# Fitting a minibinder to a carbohydrate binding domain-containing protein

An exposed phenylalanine, with a histidine beside it, marks this site on a carbohydrate binding domain-containing protein from Verrucomicrobiota. All structures and binding outcomes here are computed predictions, not measurements.

Target sequence: MKTSSALLLTAALGLVVSLSSAHAQTELLKNGRFLSKLAGWELEAPASSGATAVVEDGGNGSPAVHITVPSATAHTYDVKLIQSIFHAPQDVGLKLSFRAKGEGKISVSLRVMGGNWDVLWKETVDLNGEWQEVQFDIPAAAWPGALRFDIGDLGAGPAQYWFSDLSLTTER

Starting minibinder, 76 residues: QAEEALEYDFAEEEEEASDLPPAARAEFLEAARLVVASRQARVADGTLQGSGKELLEETKAFIRDELETYKERYGQ

Predicted structure:
Amino acid sequence: MKTSSALLLTAALGLVVSLSSAHAQTELLKNGRFLSKLAGWELEAPASSGATAVVEDGGNGSPAVHITVPSATAHTYDVKLIQSIFHAPQDVGLKLSFRAKGEGKISVSLRVMGGNWDVLWKETVDLNGEWQEVQFDIPAAAWPGALRFDIGDLGAGPAQYWFSDLSLTTER
Amino acid sequence: QAEEALEYDFAEEEEEASDLPPAARAEFLEAARLVVASRQARVADGTLQGSGKELLEETKAFIRDELETYKERYGQ
């Protein structure tokens, strides 16, 4: 098995017997459970797209953002759900997790906010129409003080997407 | 129409951040400036919708919530 250096091997554990502050994870996303509707989140989409984002009560009591894209945009990357992240600690790995429903290929990414908007990490997710649990271990990097998290490539329309329980935590 | 650009004044945030350690204060203010600049650019290119007043209120709420996080994490 590839050793992802995401603390999962160590489950944290403090590879040593006594865990001190190694368990102190920091959540970098705000309102990832959508308990405050879309606070902290933005839908980026061309005005003509008709794309919308609305928080719904999920069937299991877990709120989810429901994104509707009525027709394909010029580029799939034209529609994305984003959050700006302040103060990611440098040189630590991150763990991204969320639940998703929809069909098609979408992306998740972290980029430098500002400047050339360099992409620091990106992966794709193939959605199969059912609720899926999605997790990624993100290698340590020289994280800037300001990041942007994107759930992107939502513009393949017509399409619908649901996201819930988003979490991006540090592995101190 | 001419108010589509966000007119953001950081004076309150600068004052409230004065109790943070200097490096944390600088980091917070730079990140906040980048958020405002990014939103201004997206309003200008048509990819962020909303009335100027609503966008300003939402942006201020977001930035102030981040300031509270900085105070909890670094404040003394």

The binder's second and third helices surround that pair, the target's Phe86 and His87. The second helix also reaches the target's Met113, Trp117 and Glu42, the third reaches its Lys30, and the loop between them meets its Ala45 and Ala47. Each mutant is made from the best design so far, called the template, and compared with it.

## 1. F62N

Where does F62N stand relative to the template in binding the target? It is predicted to fall behind. Phe62, in the binder's third helix, lies across the target's Gly40, Ser84 and Phe86, whereas asparagine holds no lasting contact. A short polar side chain probably cannot cover the same surface as a broad ring.

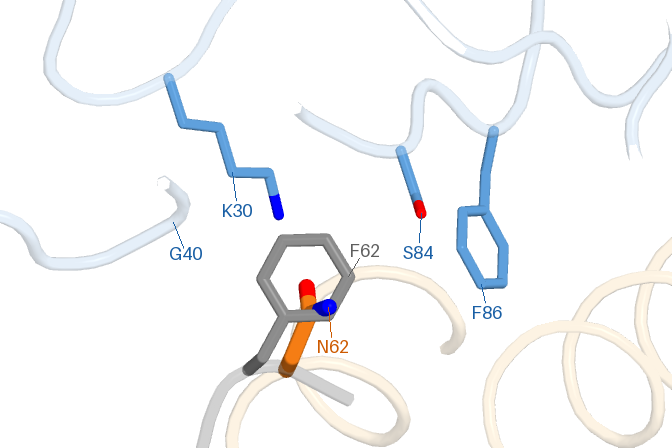
F62N near the target's Lys30, Gly40, Ser84 and Phe86, with the old side chain gray, the new one orange and target residues blue. Only one of the repeated predictions is pictured each time, with dashes for its possible hydrogen bonds; the text counts only contacts that most of the models share.

## 2. E66V

Does E66V improve recognition of the target? No, predicted recognition is far worse. Glu66, also in the third helix, rests against the target's Lys30 and Phe86. With valine, the binder has no reliable modelled placement. Losing a negative charge beside the lysine may be responsible.

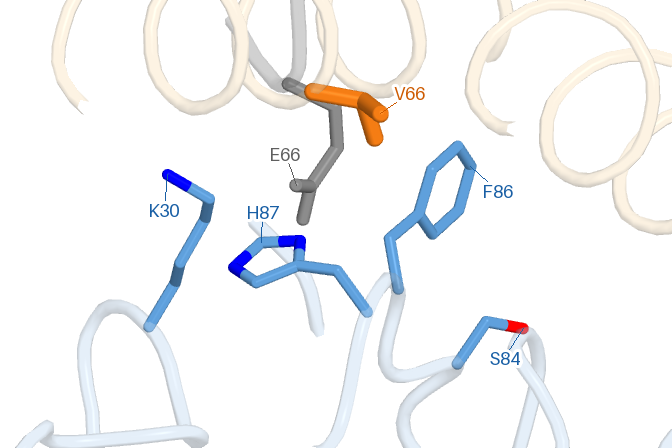
E66V, laid onto the earlier design's pose, with the target's Lys30, Ser84, Phe86 and His87.

## 3. F62Q

How does F62Q change binding? It erodes predicted binding. Glutamine is longer than asparagine but only grazes the target's Ser84 and Phe86. The binder also loses Arg42's salt bridge to the target's Glu42 and both backbone hydrogen bonds from its loop. Together, the two amides suggest that this position needs a large nonpolar surface.

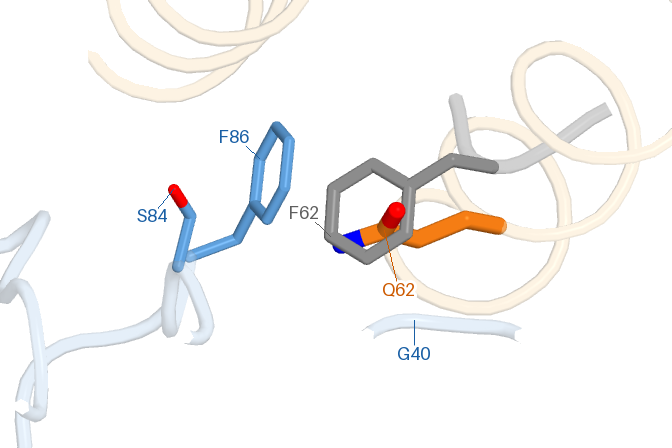
F62Q with the target's Gly40, Ser84 and Phe86.

## 4. Y74F

Is Y74F an upgrade? Yes, a predicted upgrade. Tyr74, near the end of the binder's third helix, only brushes the target's His87. Phenylalanine settles against it, while the binder's Arg73 gives up its own packing there. Removing the hydroxyl may let the ring approach more closely. Y74F joins the template.

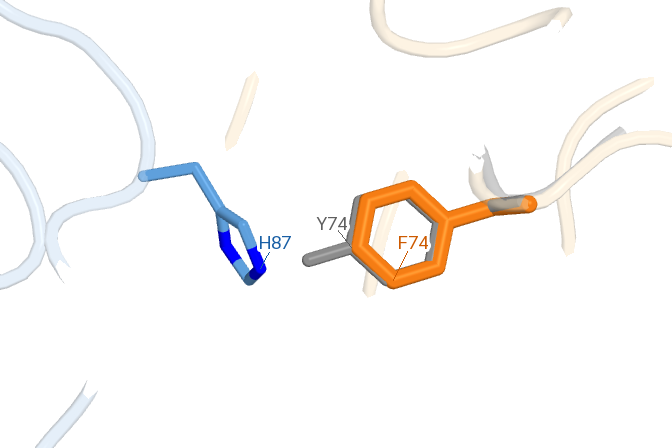
Y74F beside the target's His87.

## 5. Y70F

Is Y70F a gain-of-affinity substitution? Yes, computed affinity improves. At this third-helix position, both rings lie against the target's Phe86 and His87, so the contacts do not explain the gain. Y70F is carried forward alongside Y74F.

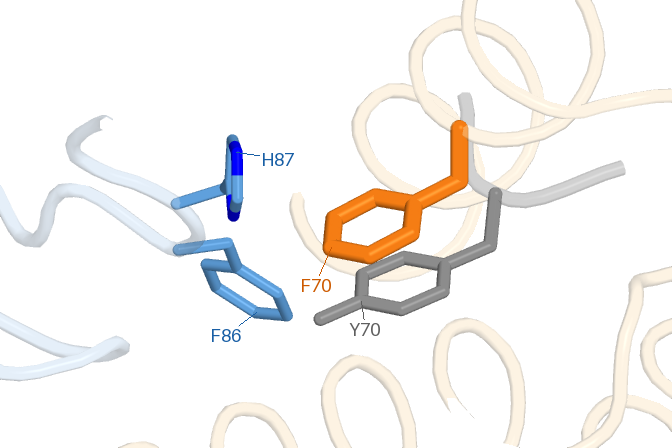
Y70F with the target's Phe86 and His87.

## 6. E27R

Where does E27R place against the template? Behind it, by prediction. Glu27, in the binder's second helix, touches and hydrogen bonds to the target's His87. Arginine instead bonds to the backbone of the target's Phe86, His87 and Ala88, and touches His87 and Gly145.

The binder's Thr69 gains contact with that histidine, but its Phe74 loses it, and its Leu34 leaves the target's Met113. The new hydrogen bonds apparently do not make up for the disturbed packing.

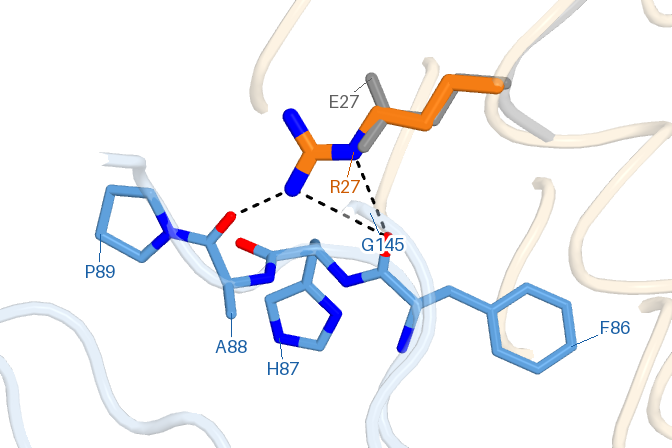
E27R with the target's Phe86, His87, Ala88, Pro89 and Gly145.

## 7. A31G

Does A31G help the binder recognize the target? No, modelled recognition worsens sharply. The methyl group of Ala31, in the second helix, sits against the target's Phe86. Glycine only skims the target's Phe86 and Met113, and a backbone hydrogen bond between the binder's Asp65 and the target's Lys30 disappears. Glycine likely leaves a gap and may also loosen the helix.

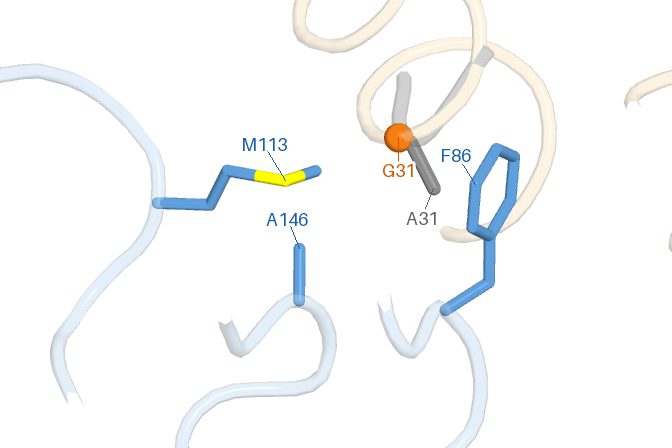
A31G with the target's Phe86, Met113 and Ala146.

## 8. F70T

What does F70T do to binding? It boosts predicted binding. Threonine gives up the ring's contact with the target's Phe86, but still touches His87 and adds a hydrogen bond to it. Elsewhere, the binder's Glu27 reaches the target's Gly145, its Ala31 reaches Ala146, and its Arg73 bonds to the backbone of His87.

A smaller side chain may let the helices seat more closely, with a hydroxyl better placed than the original tyrosine's. The template now carries Thr70 and Phe74.

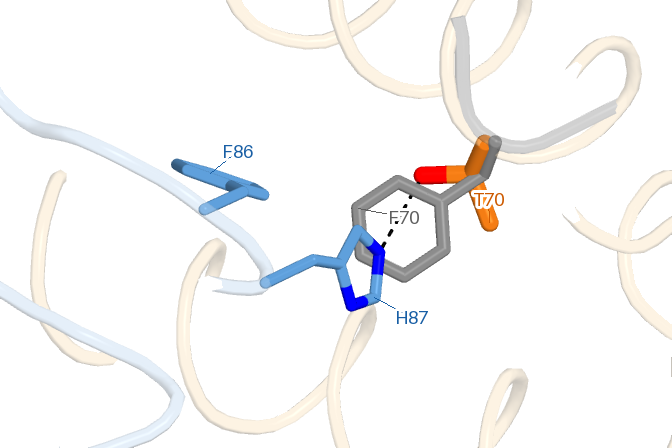
F70T with the target's Phe86 and His87.

## 9. E66M

Is E66M a step up? No, it is a large predicted step down. In this template, the binder's Glu66 forms a salt bridge with the target's Lys30, besides touching Lys30 and Phe86. Methionine, like valine, leaves the binder without a dependable pose. Since it has the length that valine lacks, the missing carboxylate is the likelier cause.

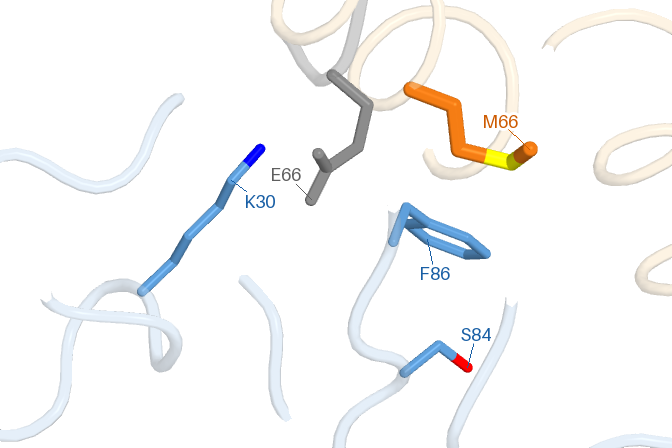
E66M, with the target's Lys30, Ser84 and Phe86.

## 10. G46V

Does G46V raise affinity? No, expected affinity drops steeply. Gly46, in the binder's loop, makes a backbone hydrogen bond with the target's Ala47, which valine hardly reaches. The binder's Thr47 loses both its bond and its packing with the target's Ala45, and Arg42 replaces Arg39 in packing against the target's Glu42. The loop may need a backbone shape that glycine adopts easily and branched valine resists.

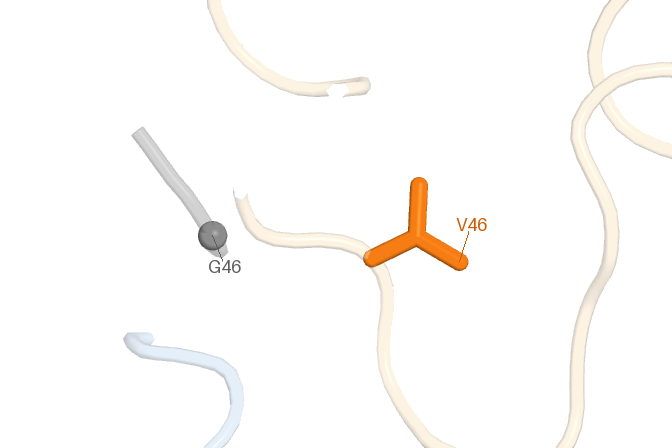
G46V, with the old binder laid onto the new pose and no target residue near enough to be drawn.

## 11. F28I

How does F28I compare with the template? It is predicted to trail far behind. Phe28, in the binder's second helix, meets the target's Phe86. Isoleucine keeps that contact and adds His87, while the binder's Phe62 picks up the target's Gln83.

However, the binder's Ala31 leaves the target's Ala146, and the loop loses its bond to Ala47 and its packing on Ala45. Replacing a flat ring with a branched chain may shift the whole binder.

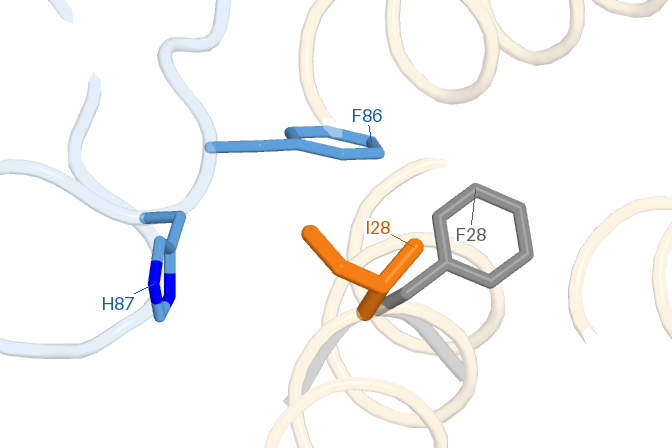
F28I with the target's Phe86 and His87.

## 12. R42L

Does R42L sharpen recognition? No, computed recognition is much poorer. Arg42, in the binder's second helix, forms a salt bridge with the target's Glu42 and leans on Glu44, though it also lies near the like-charged Arg148. Leucine removes that possible repulsion, yet no trustworthy pose emerges. Pairing with the acidic patch probably matters more.

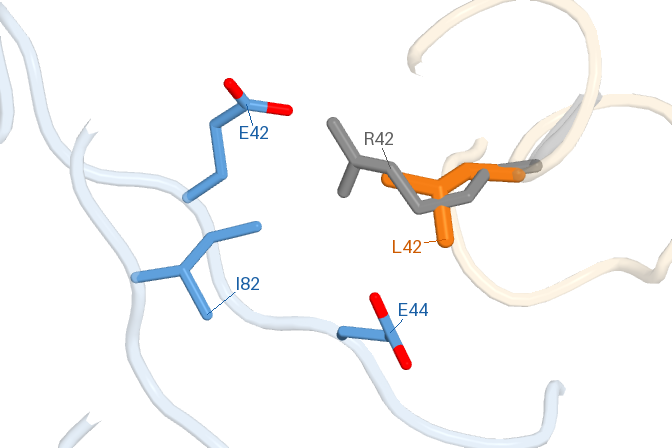
R42L, laid onto the earlier design's pose, with the target's Glu42, Glu44 and Ile82.

## 13. R39K

How does R39K affect binding? It leaves predicted binding about as is. At this second-helix position, lysine keeps arginine's packing and salt bridge with the target's Glu42, suggesting that either long, positive side chain serves. The template retains Arg39.

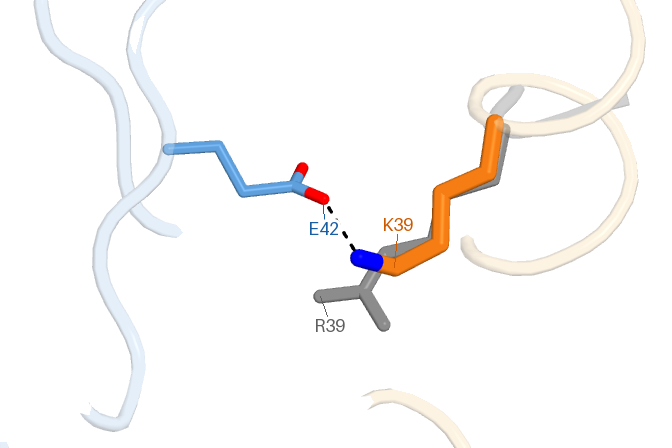
R39K beside the target's Glu42.

## 14. D65Y

Is D65Y an upgrade? No, it is a major predicted downgrade. Asp65, in the binder's third helix, holds the target's Lys30 through a salt bridge, a backbone hydrogen bond and packing. With tyrosine, the binder's placement becomes uncertain. Lost charge, added bulk or both could be the cause.

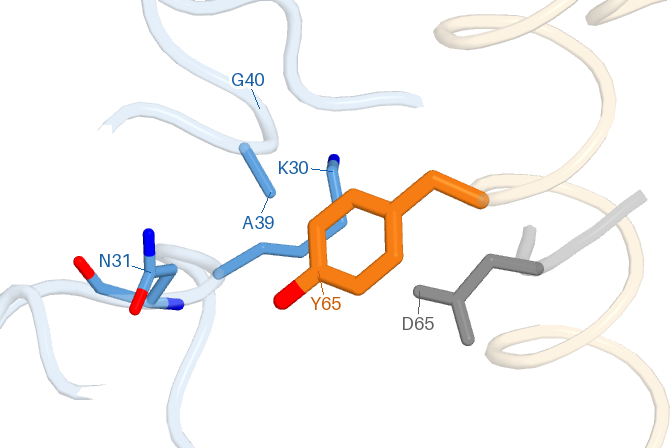
D65Y with the target's Lys30, Asn31, Ala39 and Gly40.

## 15. R73L

Does R73L bring a gain in affinity? No, it greatly reduces predicted affinity. Arg73, in the binder's third helix, hydrogen bonds to the backbone of the target's His87, while leucine can only rest against that residue. The binder's Glu27 also loses its contacts with the target's His87 and Gly145. Arginine may help organize this polar edge of the interface.

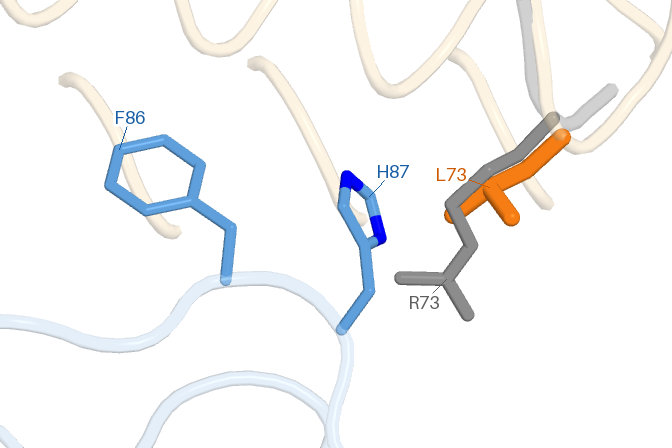
R73L with the target's Phe86 and His87.

## What this target wants

The best design is mutant 8, which differs from the start by Y70T/Y74F. It is predicted to bind far better than the start, with a confidently modelled interface.

Final sequence: QAEEALEYDFAEEEEEASDLPPAARAEFLEAARLVVASRQARVADGTLQGSGKELLEETKAFIRDELETTKERFGQ

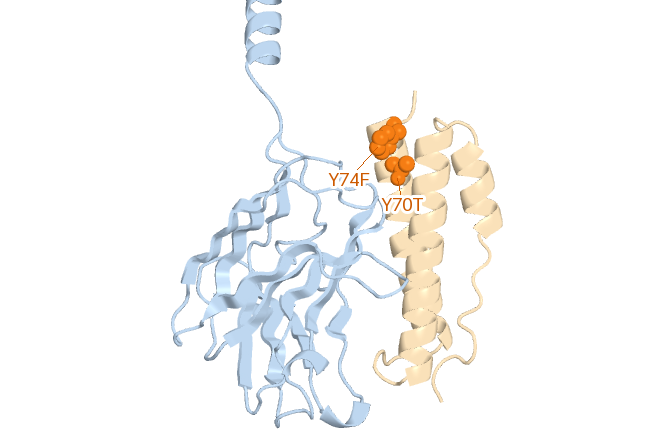
The whole final complex, with the target pale blue, the binder pale orange and the side chains that differ from the start as orange spheres.

Around the target's Phe86, the predictions favor close nonpolar packing, with binder phenylalanines at 28 and 62 and alanine at 31. At the target's His87, they favor hydrogen bonds from the binder's Glu27, Thr70 and Arg73, plus a phenylalanine ring at 74.

They also favor matched charges: the binder's Asp65 and Glu66 for the target's Lys30, and its Arg42, with arginine or lysine at 39, for the target's Glu42. Glycine at binder position 46 appears to preserve the loop's backbone pairing with the target.

The predictions argue against nonpolar or aromatic replacements for the binder's charged residues at 42, 65, 66 and 73. They also disfavor amides at 62, glycine at 31, branched side chains at 28 and 46, and arginine at 27, where extra hydrogen bonds come at the cost of packing elsewhere.